Reshaping a minibinder against a bacterial transcriptional regulator

The binder covers a mixed surface of helices, strands and loops on the organic hydroperoxide resistance transcriptional regulator from Bacillota. The helices offer tyrosines, lysines and a methionine, while the strands and loops present aromatic rings, a proline and acidic side chains.

The target sequence is: MLPIFDSICILLAKAEQKHNQFAKEILNQKIGITPVQMMVLYTLYKGDGISLSELGKRCYLDSSTLTGLIDRMESSKLVYRADSPEDRRAYHVFLTEKAIALKDSVMEVLNIVRTEMLKECTAEEIIVFEKVLRKIYQTL

The starting binder, with 66 residues and two helices, is: ETRLQRLRKRYQRATSEYFDLWVDAKFSGAPEEEVERLERKYERLARIARRLYPMAQEEAKRRRRQ

Predicted complex (target, then binder):
Amino acid sequence: MLPIFDSICILLAKAEQKHNQFAKEILNQKIGITPVQMMVLYTLYKGDGISLSELGKRCYLDSSTLTGLIDRMESSKLVYRADSPEDRRAYHVFLTEKAIALKDSVMEVLNIVRTEMLKECTAEEIIVFEKVLRKIYQTL
Amino acid sequence: ETRLQRLRKRYQRATSEYFDLWVDAKFSGAPEEEVERLERKYERLARIARRLYPMAQEEAKRRRRQ
Repeated sequence: MLPIFDSICILLAKAEQKHNQFAKEILNQKIGITPVQMMVLYTLYKGDGISLSELGKRCYLDSSTLTGLIDRMESSKLVYRADSPEDRRAYHVFLTEKAIALKDSVMEVLNIVRTEMLKECTAEEIIVFEKVLRKIYQTL
Repeated sequence: ETRLQRLRKRYQRATSEYFDLWVDAKFSGAPEEEVERLERKYERLARIARRLYPMAQEEAKRRRRQ
């Protein structure tokens, strides 16, 4: 019988912790945003003007966490809310011009973090790693 | 759902698809010309999707008043 802590589960947690710490430093230094703010921006770059509910689904964030996060991002002029055409009590979230102008910088940071994180990996290892990660979050 | 809302959502889906194509090309080291072509397509689609939003919003408001 395996121990309570699967080595793969522990490795994933440690790798994410290291990844998050490194990403946090680079994002703060180069852009002045947090990793979770970067996740929201990345999701919105793929298509803004989506509901808070849809944004939460795509970012894997619960509604209370997301609401506070969007409030802070709106205060920083990264996003704005507009009334939903379908439901006046719902809001859709849009990128500001400031956030749109950050797109290239965000993508640069993603590339820096990706390159450093995977620098000791072969091309074959990276392909398998991406495939496994997609299976995990698409299945669960 | 109105016709403009359906069109807006179609453009949003296309925007997302071209964003993924652009990012994949960029990080895989595709020729710079191809990366730039995909980026321009993504940006055009994103602008169209954003322009459609207020139009769809106004259409919905008119239908509620009628």

All structures and binding outcomes here are computed predictions, not measurements. Each round alters the working design, the best binder so far, and its changes are carried forward only if predicted binding improves.

Round 1 changes binder Arg8 to Ser and Tyr42 to Val. Arg8, on the first helix, hydrogen-bonds to the target's Gly49 backbone. Tyr42, on the second, bonds to the target's Tyr45 backbone and lies against Tyr45 and Lys103. Computationally, this binder binds far less favorably than the starting design. Neither new residue holds a contact, and binder Gln12 loses its hydrogen bonds too. The shorter side chains probably cannot reach the target.

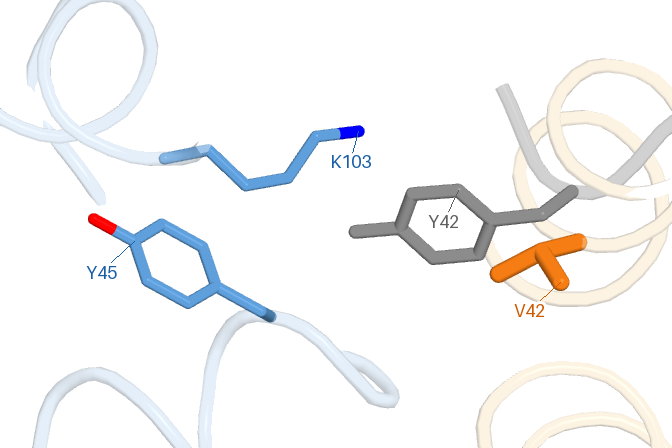
Binder Tyr42 to Val, with the old side chain gray, the new one orange, and target Tyr45 and Lys103 blue. Each close-up shows one of several predicted models, with close polar atoms joined by dashes; the text follows the consensus of the predictions, so the two can differ.

Round 2 changes Glu43 to Asp and Ala56 to Leu on the second helix. Glu43 forms a salt bridge with target Lys103, and Ala56 grazes target Pro85. The pair makes for a better predicted binder and joins the working design. Asp43 gives up the bridge, as binder Lys9 does with target Glu86, but Leu56 settles against Pro85 and binder Tyr53 gains a hydrogen bond to target His92. Added nonpolar packing may outweigh the losses, though neither change is tested alone.

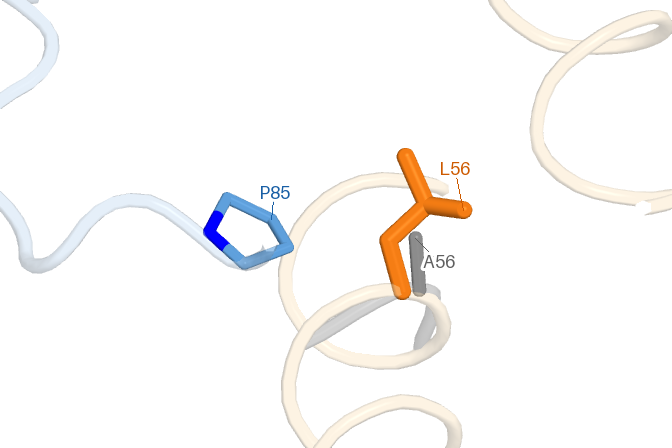
Binder Ala56 to Leu, beside target Pro85.

Round 3 changes Asp20 to Tyr and Phe27 to Leu on the first helix. Asp20 forms a salt bridge with target Lys46, and Phe27 rests on target Met107 and Asn111. Predicted binding weakens. Tyr20 touches and hydrogen-bonds to Lys46, while Leu27 keeps only Asn111. The cost could lie in the lost charge pair, the reduced packing or both.

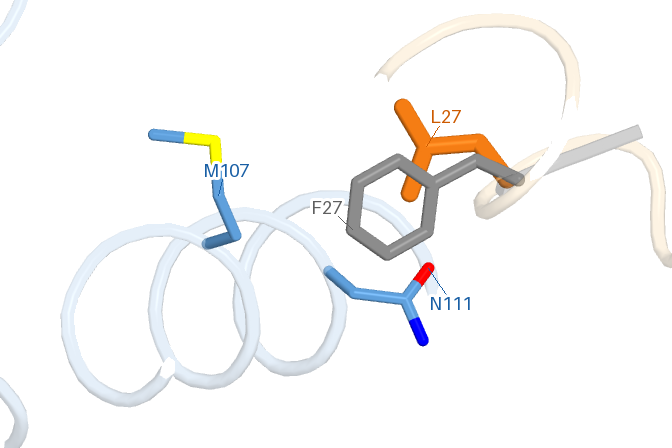
Binder Phe27 to Leu, with target Met107 and Asn111.

Round 4 changes Tyr53 to Phe. This second-helix ring sits against target Ala82, Pro85, His92 and Phe94, with hydrogen bonds to His92 and the Asp83 backbone. Computationally, the Phe53 binder binds more favorably, and it becomes the working design. The packing stays while the hydrogen bonds go. Burying a hydroxyl means stripping away its water, a cost those bonds perhaps fail to repay.

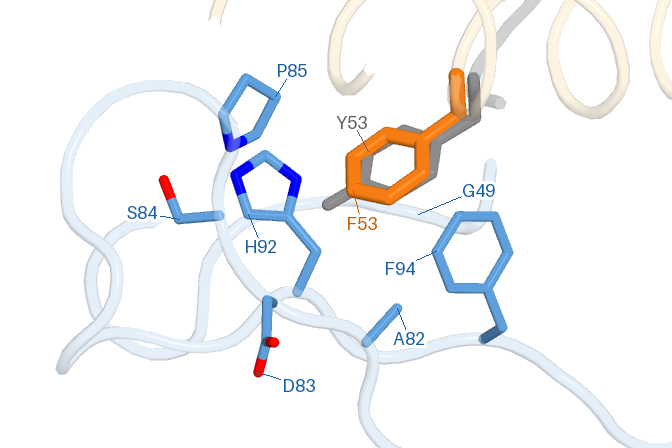
Binder Tyr53 to Phe, among target Ala82, Asp83, Pro85, His92 and Phe94.

Round 5 changes Arg8 to Lys and Gln57 to Arg. The old residues hydrogen-bond to the target backbone at Gly49 and Asp83, respectively. Together the changes make for a worse predicted binder. Lys8 preserves its bond, whereas Arg57 trades its own for contact with target Pro85, making position 57 the likelier cause.

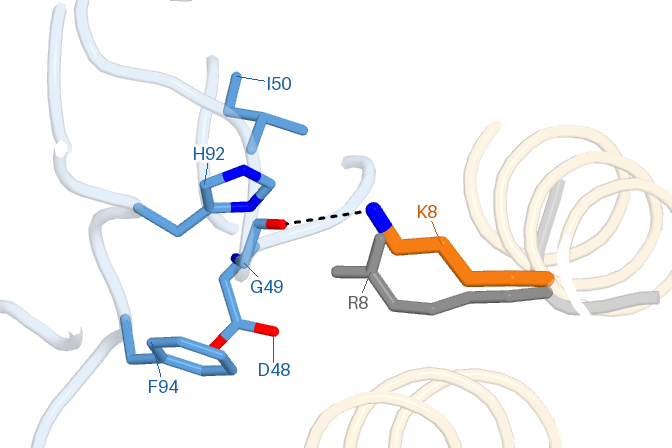
Binder Arg8 to Lys, near target Asp48, Gly49 and Ile50.

Round 6 changes Arg8, the partner of target Gly49, to His. Predicted binding is about unchanged. His8 makes no lasting contact, which suggests that the backbone bond contributes little.

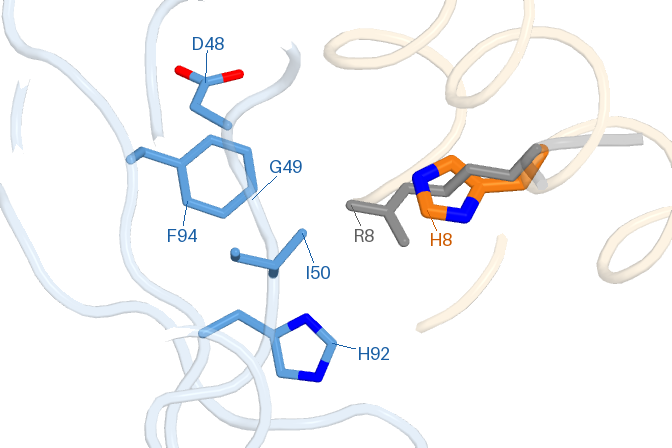
Binder Arg8 to His, near target Asp48, Gly49 and Ile50.

Round 7 changes Phe53 to Met, replacing the ring that meets target Ala82, Pro85, His92 and Phe94. Computationally, this binder binds far less favorably than the working design. Met53 reaches only Pro85 and Phe94. A flexible chain apparently cannot cover this patch as a flat ring does.

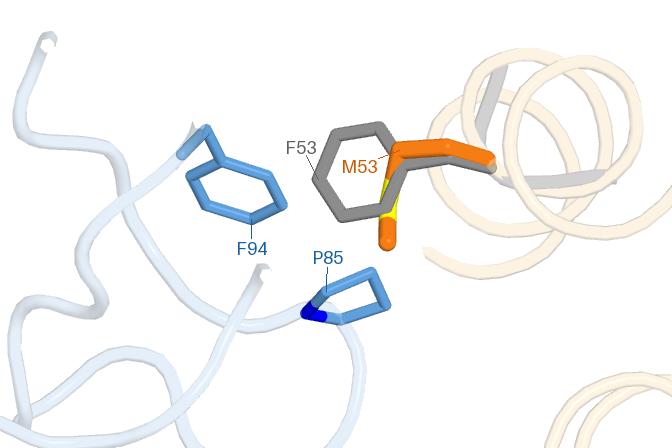
Binder Phe53 to Met, with target Pro85 and Phe94 and the old binder overlaid on the new pose.

Round 8 changes Glu39 to His. The second-helix glutamate pairs with target Lys103 but also lies near the negative target Asp104. The change makes for a binder predicted to be about as good. His39 hydrogen-bonds to Lys103, and relief from repulsion may offset the lost salt bridge.

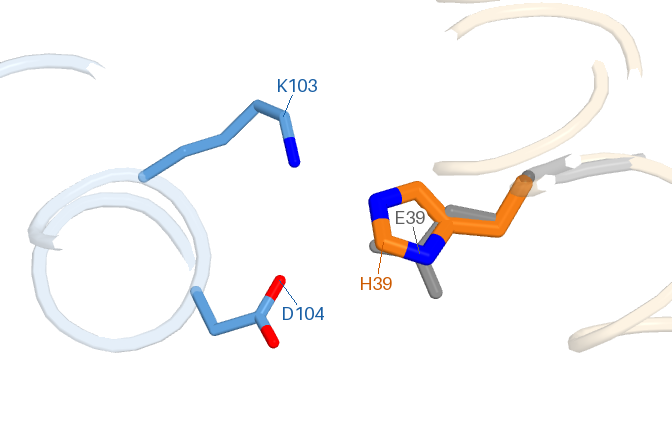
Binder Glu39 to His, with target Lys103 and Asp104.

Round 9 changes Arg8 to Phe, replacing the residue bonded to target Gly49 with a nonpolar one. Predicted binding stays about level. Phe8 only brushes Gly49, again suggesting that this bond is dispensable.

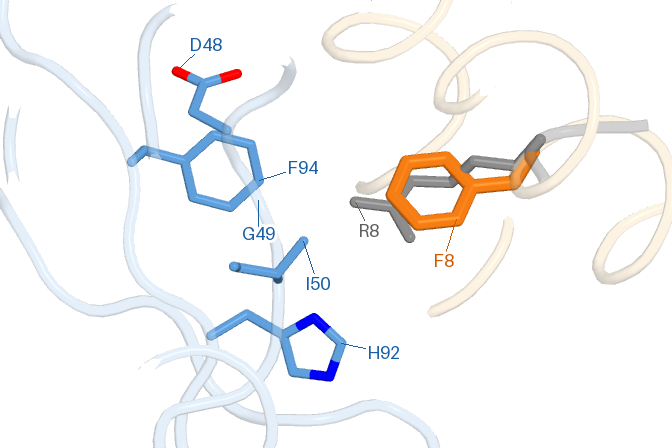
Binder Arg8 to Phe, near target Asp48, Gly49 and Ile50.

Round 10 changes Phe27 to Val. In the working design, the ring lies along target Met107, Glu108 and Asn111. Computationally, the Val27 binder binds comparably. Valine gives up that packing and merely skims target Arg114, so the ring's contacts seem to add little.

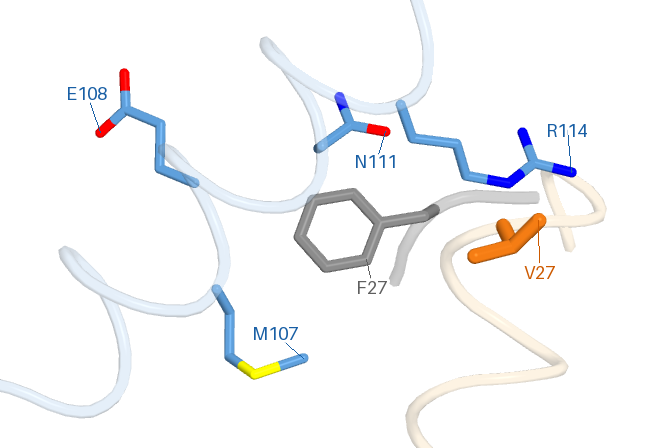
Binder Phe27 to Val, with target Met107, Glu108, Asn111 and Arg114.

Round 11 changes Arg8 to Tyr and Lys41 to Arg. Arg8 bonds to target Gly49, while Lys41 has no stable target partner. The pair makes for an essentially unchanged binder in the prediction. Tyr8 keeps the backbone bond and Arg41 stays unengaged, which plausibly explains the tie.

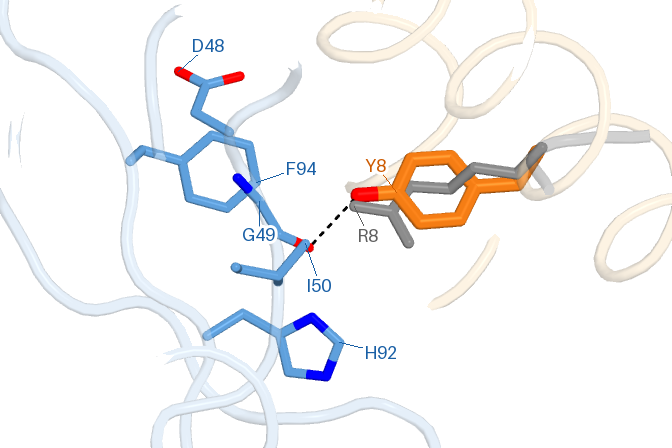
Binder Arg8 to Tyr, near target Asp48, Gly49 and Ile50.

Round 12 changes Phe53 to Leu at the patch formed by target Ala82, Pro85, His92 and Phe94. Predicted binding weakens sharply. Like methionine, leucine misses Ala82 and His92. Other contacts shift, including a new salt bridge from binder Asp43 to target Lys103, but evidently do not compensate. Ring shape appears to matter beyond hydrophobicity.

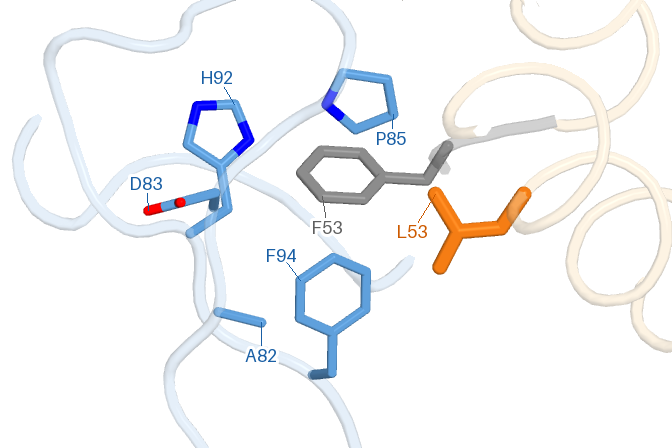
Binder Phe53 to Leu, among target Ala82, Pro85, His92 and Phe94.

Round 13 changes Phe19 to Lys and Leu56 to Ile. Phe19, on the first helix, nestles against target Tyr42, Tyr45, Lys46 and Met107, and Leu56 against target Pro85. Computationally, this binder binds far less favorably. Ile56 still meets Pro85, while Lys19 hydrogen-bonds to target Tyr42 but loses Met107. A positive charge in a largely nonpolar site beside Lys46 is a plausible cause, though Ile56 may contribute.

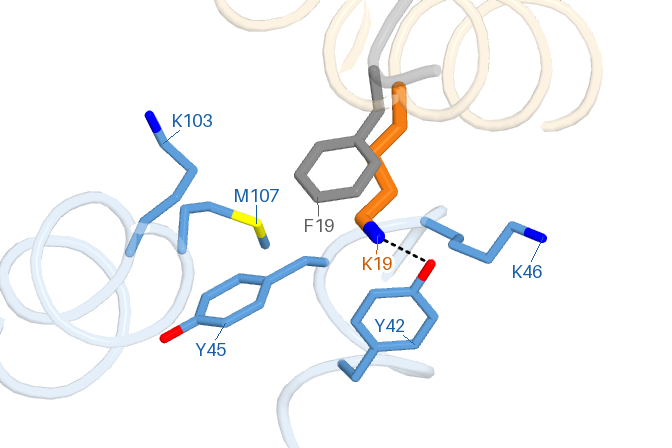
Binder Phe19 to Lys, among target Tyr42, Tyr45, Lys46 and Met107.

Round 14 changes Ala60, which rests on target Pro85, to Thr. This makes for a binder of similar predicted strength. Thr60 has only a glancing contact with the proline, suggesting that close packing from this position is not essential.

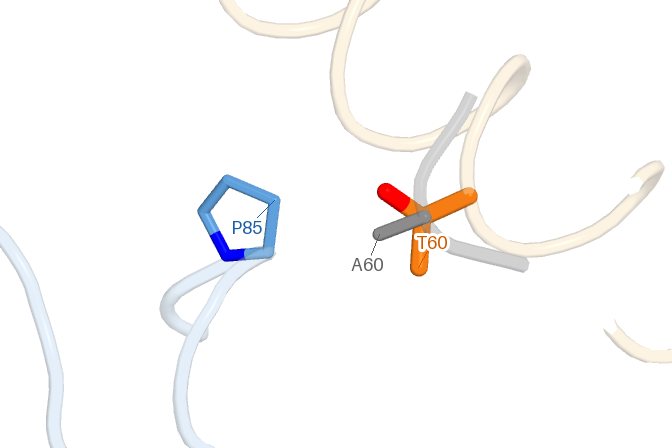
Binder Ala60 to Thr, beside target Pro85.

Round 15 changes Gln57 to Asn and Arg64 to Phe, toward the end of the second helix. They hydrogen-bond to the target backbone at Asp83 and Pro85, respectively, and Arg64 also lies against the like-charged target Arg88. Predicted binding weakens. Asn57 touches Pro85 and Phe64 finds no regular partner. Losing the backbone bonds probably outweighs any relief from repulsion, though each change's share is unknown.

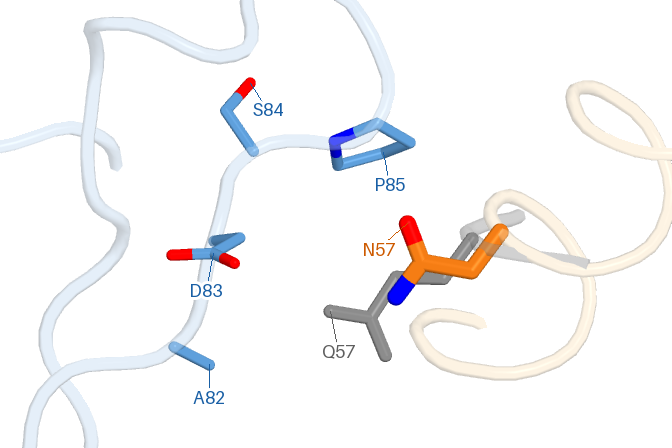
Binder Gln57 to Asn, near target Asp83 and Pro85.

Round 16 changes Phe19 to Tyr, adding a hydroxyl to the ring that contacts target Tyr42, Tyr45, Lys46 and Met107. Computationally, the Tyr19 binder binds less favorably. Of those target residues it retains only Tyr45 and Lys46, perhaps because the ring must shift to accommodate the polar group.

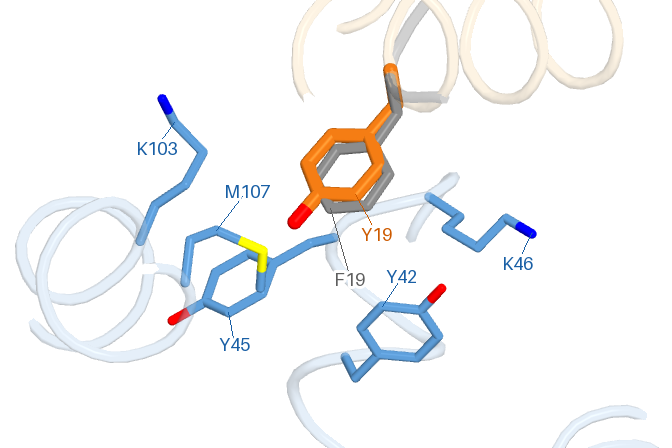
Binder Phe19 to Tyr, among target Tyr42, Tyr45, Lys46 and Met107.

Round 17 changes Ser16 to Asn and Phe53 to Leu. Ser16 touches target Lys46 and shares a backbone-to-backbone hydrogen bond with it, while Phe53 covers target Ala82, Pro85, His92 and Phe94. The pair makes for a far worse predicted binder. Asn16 preserves serine's contacts, but Leu53 again loses Ala82 and His92. Given round 12, leucine alone could account for the drop.

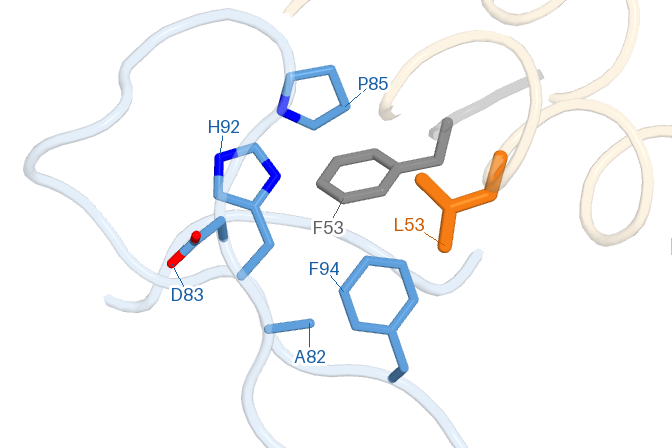
Binder Phe53 to Leu, with target Ala82, Pro85, His92 and Phe94.

Round 18 changes Phe27, which lies on target Met107, Glu108 and Asn111, to Met. Predicted binding remains much the same. Met27 keeps Met107 and Asn111, consistent with a position that tolerates different nonpolar shapes.

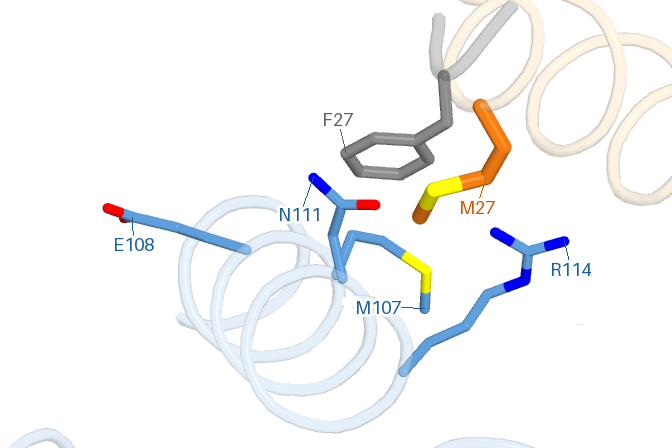
Binder Phe27 to Met, with target Met107, Glu108 and Asn111.

Round 19 changes Gln5 to Val, early in the first helix, where glutamine hydrogen-bonds to target Glu86. Computationally, the Val5 binder binds comparably to the working design. Valine holds no contact, so that bond probably offers little over bonding to water.

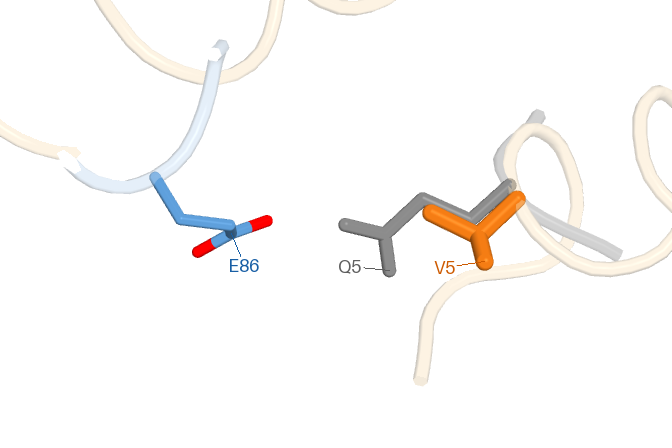
Binder Gln5 to Val, near target Glu86.

The best design overall carries Glu43 to Asp, Tyr53 to Phe and Ala56 to Leu. It is predicted to bind far better than the start, with a confidently modelled interface.

Its sequence is: ETRLQRLRKRYQRATSEYFDLWVDAKFSGAPEEEVERLERKYDRLARIARRLFPMLQEEAKRRRRQ

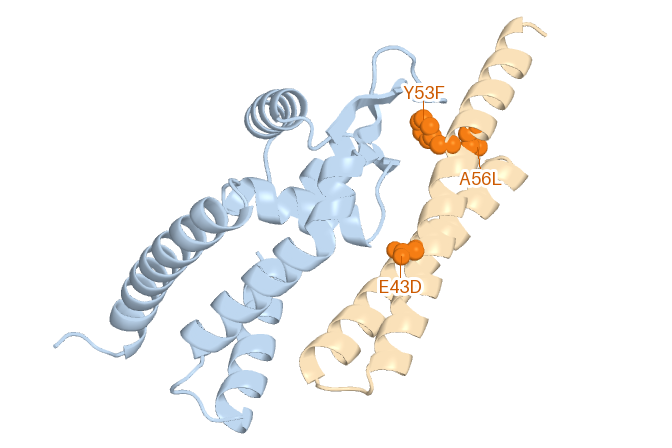
The final complex, with the target pale blue, the binder pale orange and side chains that differ from the start as orange spheres.

Against this target, the predictions favor phenylalanine at binder positions 19 and 53. At 53, facing the target's strands and Pro85, Met and Leu fare far worse, and even Tyr falls short. At 19, facing the target's helical tyrosines, a hydroxyl is best avoided, and probably a charge too.

With less certainty, because the evidence comes from paired changes, the predictions favor Leu56 against target Pro85, alongside binder Asp43. They also favor keeping the binder's aromatic Tyr42, its acidic Asp20 opposite target Lys46, and its long, polar Gln57 and Arg64, which bond to the target backbone. Binder positions 5, 8, 27, 39 and 60 each accept the single changes tried there with little predicted effect, leaving room for variation around the aromatic anchors.